The target is the centromere protein J C-terminal domain-containing protein from Pseudomonas.

Target sequence: MGVAKNPDGSISLSDGSLVNPGQTAVTRPDGIIQHVDGRVEHPDGRIVWPDDTVEYPDGRIVWADGTEQLADGSIKYPDGLAYDAQGNLQEL

Starting nanobody, numbered sequentially along the chain: QVQLQESGGGLVQAGGSLRLSCAASGSISSIDPPGWYRQAPGKQREFVAISPGRRANYAGSVKGRFTISRDNAKNTVYLQMNSLEPEDTAVYYCNVRIDKEFYWGQGTQVTVSA

All structures and binding outcomes described here are computed predictions, not measurements.

## Step 1: Positions 50 and 54

What happens when I50K and R54K put two lysines into CDR2 of the starting nanobody, our first baseline?

Predicted binding is far weaker, and both replacements are dropped. In the baseline, binder Ile50 rests against target Trp63 and Ile75, while binder Arg54 touches target Asp51. The variant has no reliable bound structure. Burying a charge among hydrophobic side chains is a plausible cost, but the two effects cannot be separated.

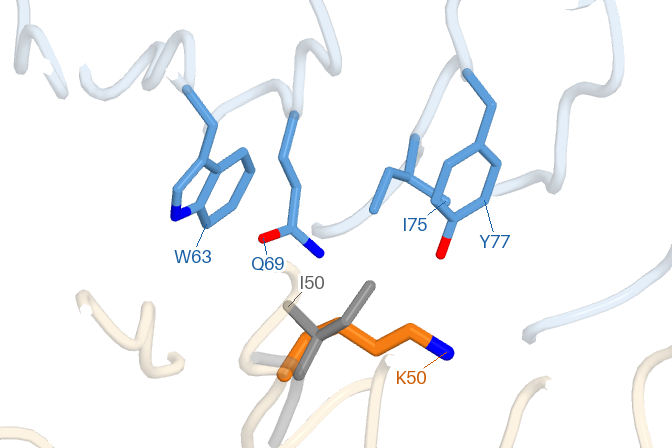
I50K is shown with the old side chain gray, the new one orange, and target Trp63, Gln69, Ile75 and Tyr77 blue. Here and below, any dashes link polar atoms that lie close in one sampled model; the text goes by what most predictions agree on, which may be fewer bonds.

## Step 2: Position 52

How does P52K, also in CDR2, fare on its own?

It makes predicted binding stronger and gives a new baseline. Like the proline, the lysine lies against target Trp63 and Thr67, but it adds a salt bridge to target Asp65. Binder Asp32 also stops crowding that acid with a like charge, so better charge matching probably helps.

Other contacts shift too. Binder Phe47 gains a backbone hydrogen bond with target Ala85, binder Arg55 loses one with target Trp63, and binder Ile50 leaves target Ile75.

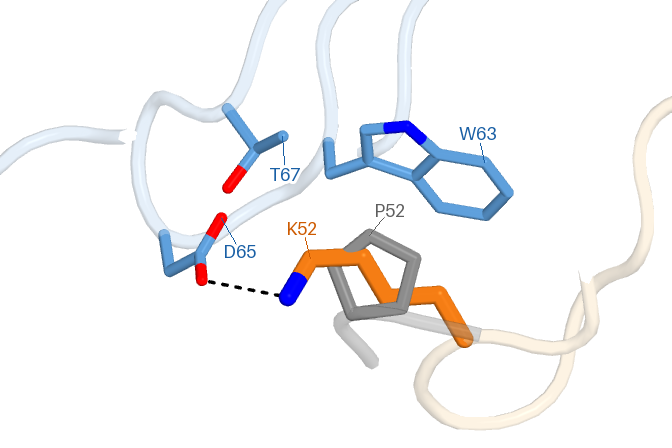
P52K is shown beside target Trp63, Asp65 and Thr67.

## Step 3: Positions 55, 97 and 102

What follows from combining R55K in CDR2 with R97S and F102Y in CDR3?

Predicted binding is weaker, so the baseline stands. Binder Arg97 packs against target Tyr77 and Tyr83, hydrogen bonds to the latter and forms a salt bridge with target Asp79. Serine only grazes Tyr77, which is the likeliest cost. New salt bridges, from binder Lys55 to target Glu55 and binder Lys100 to target Asp79, apparently fail to compensate. Binder Tyr102 keeps the phenylalanine's packing and adds a backbone hydrogen bond to target Tyr83.

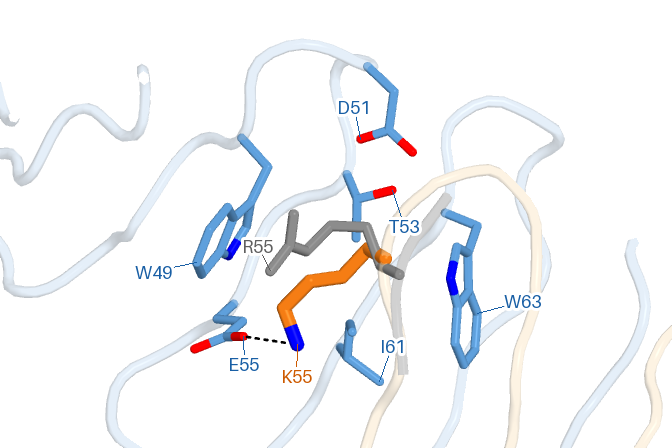
R55K appears among target residues including Trp49, Thr53 and Glu55.

## Step 4: Position 100

Does K100R, exchanging one positive CDR3 residue for another, make a difference?

Predicted binding is about the same, and lysine stays. Either residue touches target Asp79 and Leu81 and makes a backbone hydrogen bond to target Tyr83. Arginine adds a salt bridge to Asp79, perhaps worth little because binder Arg97 already pairs with that acid.

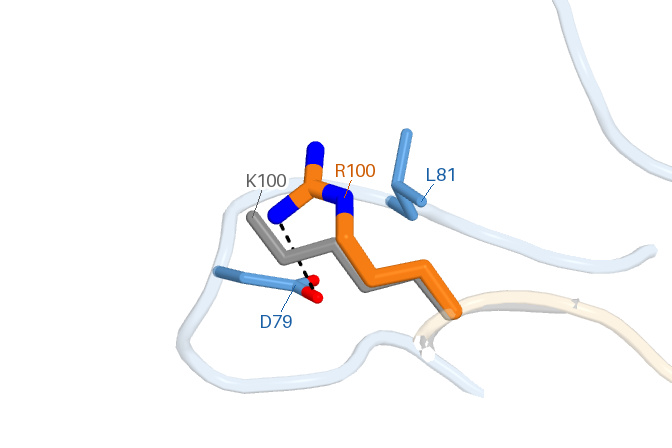
K100R is shown with target Asp79 and Leu81.

## Step 5: Positions 97, 100 and 102

What if K100R comes with two more CDR3 replacements, R97I and F102H?

The result is weaker predicted binding, and none is kept. Binder Ile97 still touches target Tyr77 but loses the arginine's links to target Asp79 and Tyr83. Binder His102 retains target Tyr83 and loses target Gly87. Either loss could matter, and the salt bridge from binder Arg100 to Asp79 does not rescue the combination.

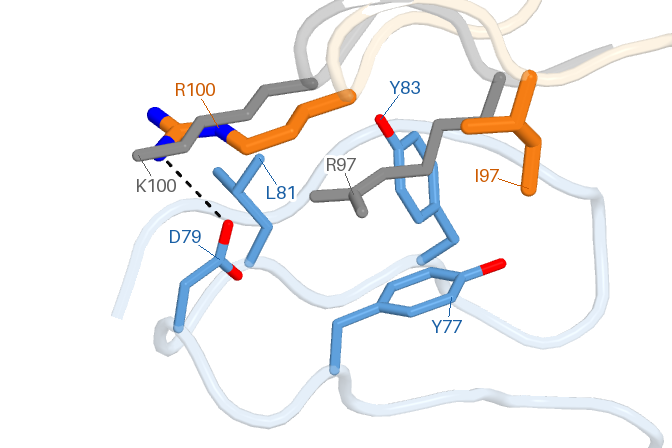
K100R and R97I appear beside target Tyr77, Asp79, Leu81 and Tyr83.

## Step 6: Positions 52, 55 and 97

How does the design respond when K52F, R55F and R97L make three positive CDR residues hydrophobic?

Predicted binding becomes far weaker, leaving the baseline in place. The variant cannot be placed on the target with confidence, so its contacts are unknown. Its new side chains cannot, however, reproduce the salt bridges from binder Lys52 to target Asp65 or binder Arg97 to target Asp79. This surface mixes acids with aromatic rings and seems to need polar partners as well as packing.

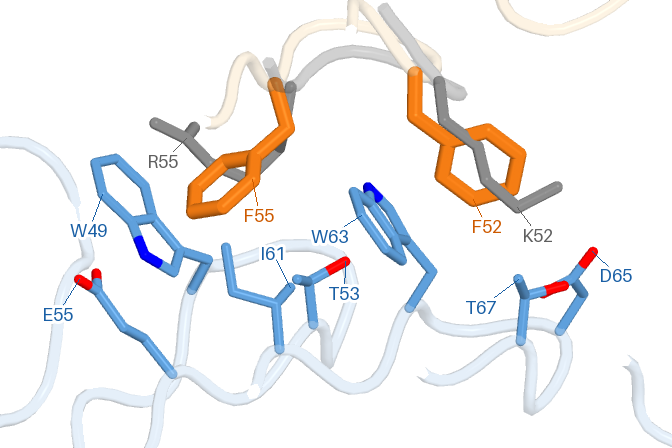
R55F and K52F are shown near target Trp49, Glu55, Trp63 and Asp65.

## Step 7: Positions 34, 55 and 102

What comes of one replacement in each CDR: P34V, R55H and F102Y?

Predicted binding is stronger, and all three enter the baseline. Binder Tyr102 keeps its contacts with target Tyr83 and Gly87 and adds packing and a hydrogen bond with target Tyr77, as suits a ring carrying a hydroxyl. Binder His55 stays against target Trp49 and Thr53 and hydrogen bonds to target Glu55. Binder Lys52 gains a backbone hydrogen bond to target Trp63.

Neither residue at binder position 34 makes steady contact, so any effect there is presumably indirect. This step cannot assign credit, and F102Y evidently depends on its company, given step 3.

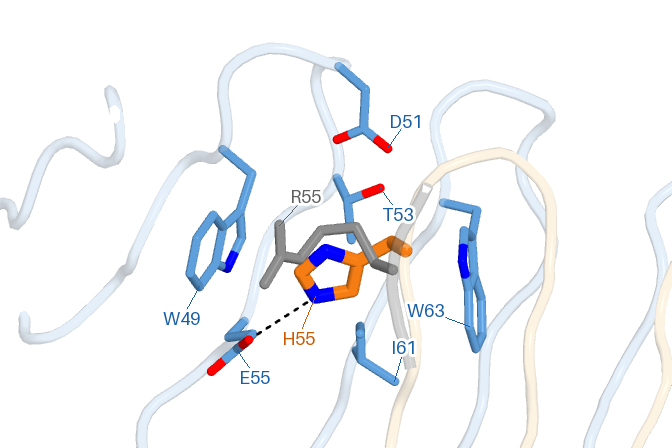
R55H appears with target Trp49, Asp51, Thr53 and Glu55.

## Step 8: Position 100

How does K100R behave on this updated baseline?

Predicted binding is again essentially unchanged, so Lys100 remains. Arginine once more adds a salt bridge to target Asp79 while preserving the lysine's contacts. Meanwhile, binder His55 switches its hydrogen bond from target Glu55 to target Asp51. An extra contact in a model need not bring a net benefit.

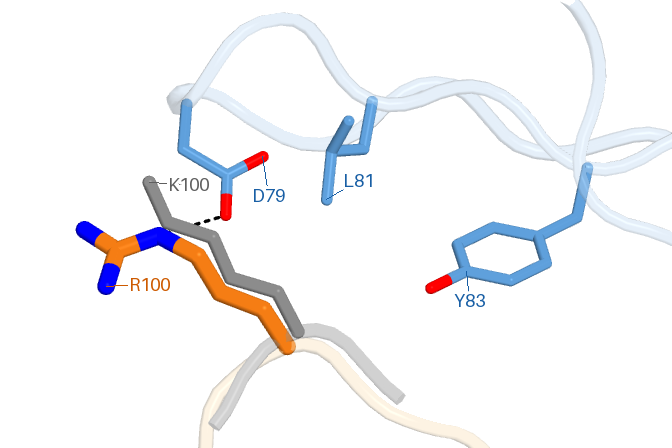
K100R is shown beside target Asp79, Leu81 and Tyr83.

## Step 9: Positions 55 and 97

What is the effect of pairing H55R in CDR2 with R97I in CDR3?

Together they give weaker predicted binding and are discarded. Binder Ile97 keeps only target Tyr77, losing target Asp79 and Tyr83. Binder Arg55 still lies against target Trp49 and Thr53 but lacks the hydrogen bond to target Glu55. The losses spread: binder Tyr102 parts from target Tyr77, and binder Lys52 loses its backbone bond to target Trp63. Removal of binder Arg97, shared with steps 3, 5 and 6, is the main suspect.

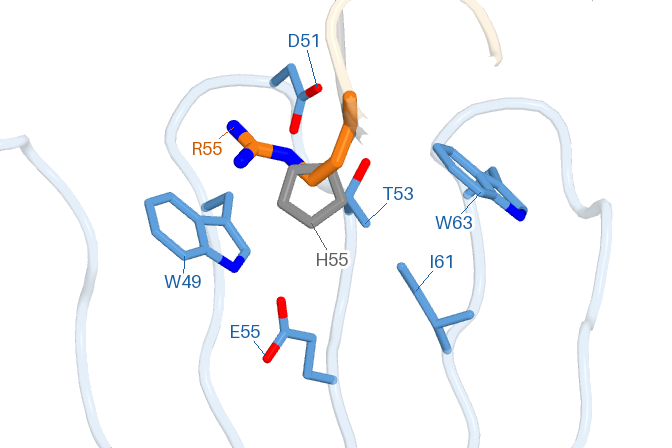
H55R appears near target Trp49, Thr53, Glu55 and Trp63.

## Step 10: Positions 57, 97 and 101

Where do N57L in CDR2 and R97H and E101W in CDR3 take the design?

Predicted binding is far weaker, and the baseline is retained. No dependable complex emerges, so only the old contacts offer clues. Leucine cannot make the hydrogen bond from binder Asn57 to target Gln69. Histidine, shorter and usually neutral, is unlikely to match the salt bridge from binder Arg97 to target Asp79. Binder Glu101 only skims target Tyr83, and the effect of tryptophan there is unknown.

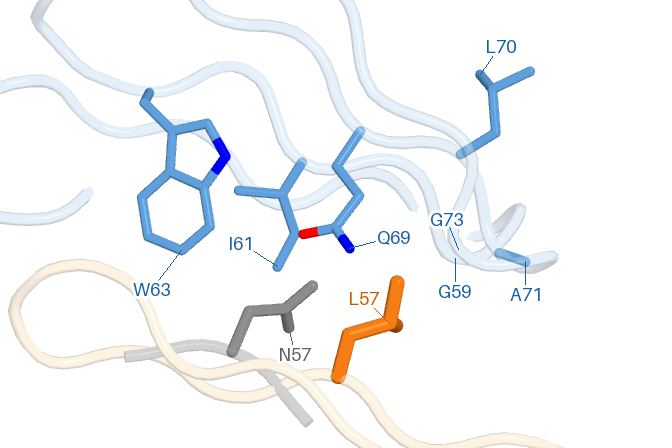
N57L is shown among target residues including Ile61, Trp63 and Gln69.

## Step 11: Position 100

What happens when K100N removes a positive charge from CDR3?

Predicted binding holds about level, and the replacement is not adopted. Asparagine loses touch with target Asp79 but keeps the packing on target Leu81 and the backbone hydrogen bond to target Tyr83. Taken with K100R, this suggests that charge matters little at this position.

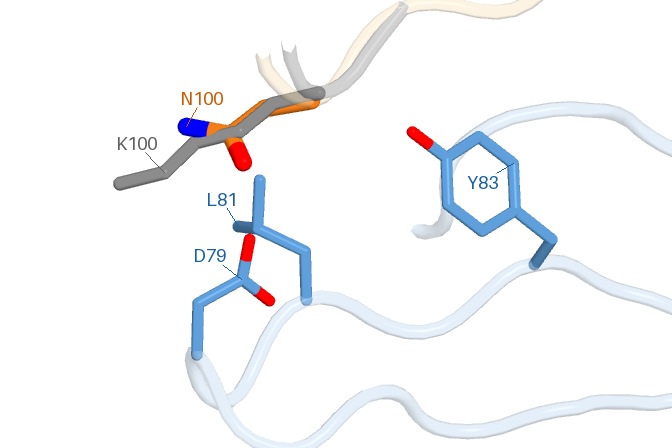
K100N appears beside target Asp79, Leu81 and Tyr83.

## Step 12: Position 55

What does H55R do by itself?

It leaves predicted binding much the same, and histidine stays. Arginine preserves the packing on target Trp49 and Thr53, trading a hydrogen bond with target Glu55 for a salt bridge with target Asp51. This points to R97I as the cost in step 9. It also suggests that the gain in step 7 owes more to F102Y, P34V or both than to R55H.

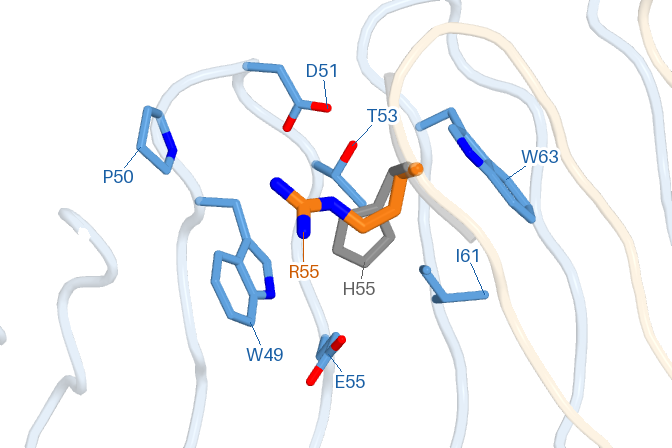
H55R is shown with target Trp49, Asp51, Thr53 and Glu55.

## Step 13: Positions 52 and 54

How do K52H and R54G, which reduce the positive charge of CDR2, perform?

Predicted binding is stronger, and both join the baseline. Binder His52 gives up the salt bridge to target Asp65 but packs against and hydrogen bonds to both Asp65 and target Thr67, while keeping its contacts with target Trp63. A compact polar ring appears to suit this site.

Binder Arg54 only brushes target Asp51, and glycine makes no lasting contact, though its flexibility may help the loop settle. Binder His55 shifts its hydrogen bond from target Glu55 to target Asp51 and gains a backbone bond to Trp63. Either replacement, or both, could be responsible.

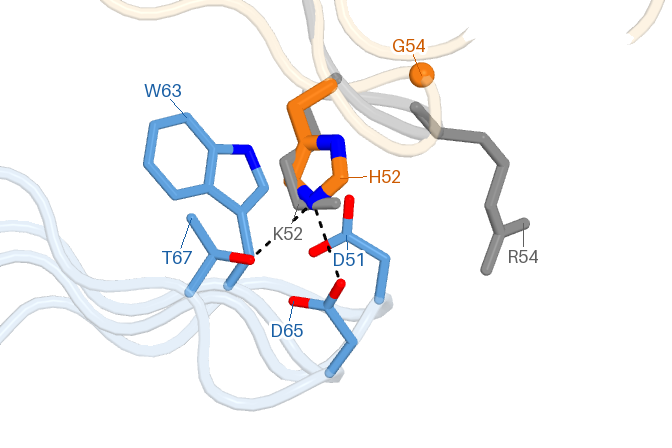
K52H and R54G appear with target Asp51, Trp63, Asp65 and Thr67.

## Step 14: Position 101

Does E101M, swapping a CDR3 acid for a hydrophobic residue, alter the outcome?

There is no clear change in predicted binding, so glutamate remains. Both side chains make only glancing contact with target Tyr83, which probably explains why such different chemistry is tolerated.

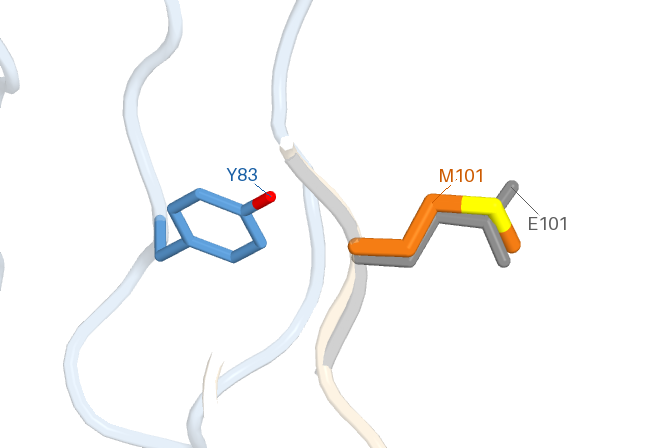
E101M is shown next to target Tyr83.

## Step 15: Position 57

What results when N57D turns a CDR2 amide into an acid of similar size?

Predicted binding is weaker, and the baseline keeps asparagine. Aspartate still rests on target Ile61 and Trp63, but the hydrogen bond to target Gln69 disappears. Asparagine's side chain can donate a hydrogen bond, whereas a charged aspartate's cannot. Added negative charge may also sit poorly against this acidic target.

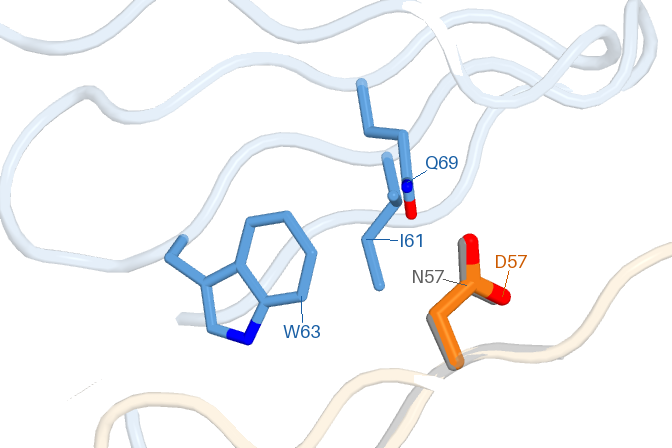
N57D appears beside target Ile61, Trp63 and Gln69.

## Step 16: Positions 52 and 57

How does CDR2 fare with two isoleucines, H52I and N57I?

Predicted binding is far weaker, and neither is carried forward. Much of the packing survives, with binder Ile52 on target Trp63 and Thr67, and binder Ile57 on target Ile61 and Trp63. However, these positions lose their hydrogen bonds to target Trp63, Asp65, Thr67 and Gln69. Farther away, binder Phe47 loses its backbone bond with target Ala85. Hydrophobic contact seems a poor substitute for this polar network, though each replacement's share is unknown.

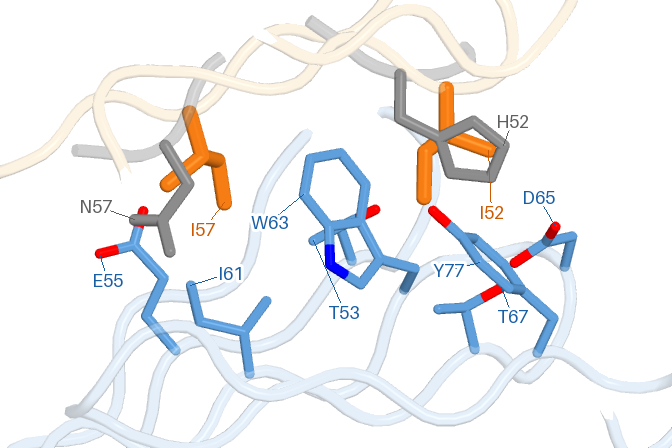
H52I and N57I are shown near target Ile61, Trp63, Asp65 and Thr67.

## What this target wants from a binder

The best design comes from step 13, and its predicted binding is far stronger than that of the starting nanobody. It differs from the start by P34V, P52H, R54G, R55H and F102Y, and its interface is modelled with confidence.

Final sequence: QVQLQESGGGLVQAGGSLRLSCAASGSISSIDPVGWYRQAPGKQREFVAISHGGHANYAGSVKGRFTISRDNAKNTVYLQMNSLEPEDTAVYYCNVRIDKEYYWGQGTQVTVSA

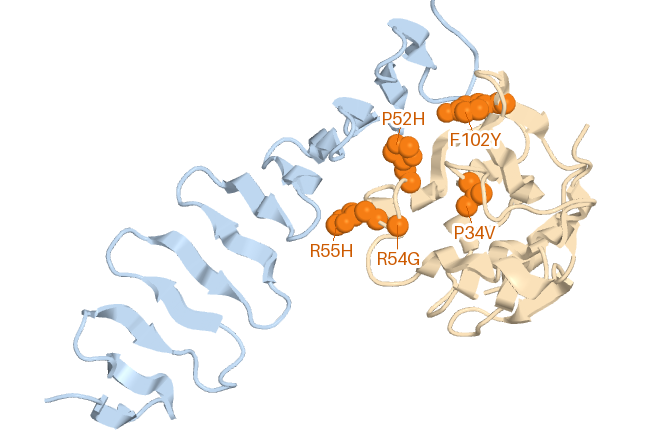
The final complex is shown with the target pale blue, the binder pale orange and side chains that differ from the start as orange spheres.

In CDR2, the predictions favor side chains that both pack and hydrogen bond around target Trp63. Binder position 52 suits a polar partner for target Asp65: lysine improves on proline, and histidine, accompanied by Gly54, does better still. Position 57 favors asparagine facing target Gln69, while position 55 accepts histidine or arginine against target Trp49. Binder Ile50 is probably best left hydrophobic.

In CDR3, they favor Arg97, which reaches target Asp79 while lying against target Tyr77 and Tyr83. Every variant lacking it has weaker predicted binding, although each carries other replacements too. Tyrosine at binder position 102 fits the same aromatic patch. Positions 100 and 101 tolerate the single replacements tried.

The binder's framework residues Tyr37, Gln44, Arg45, Phe47 and Trp104 hold the target loop from Ala85 to Asn88, though their preferences are untested. Overall, the predictions argue against shortening binder Arg97, putting an acid at position 57, or trading the interface's hydrogen-bonding side chains for purely hydrophobic ones.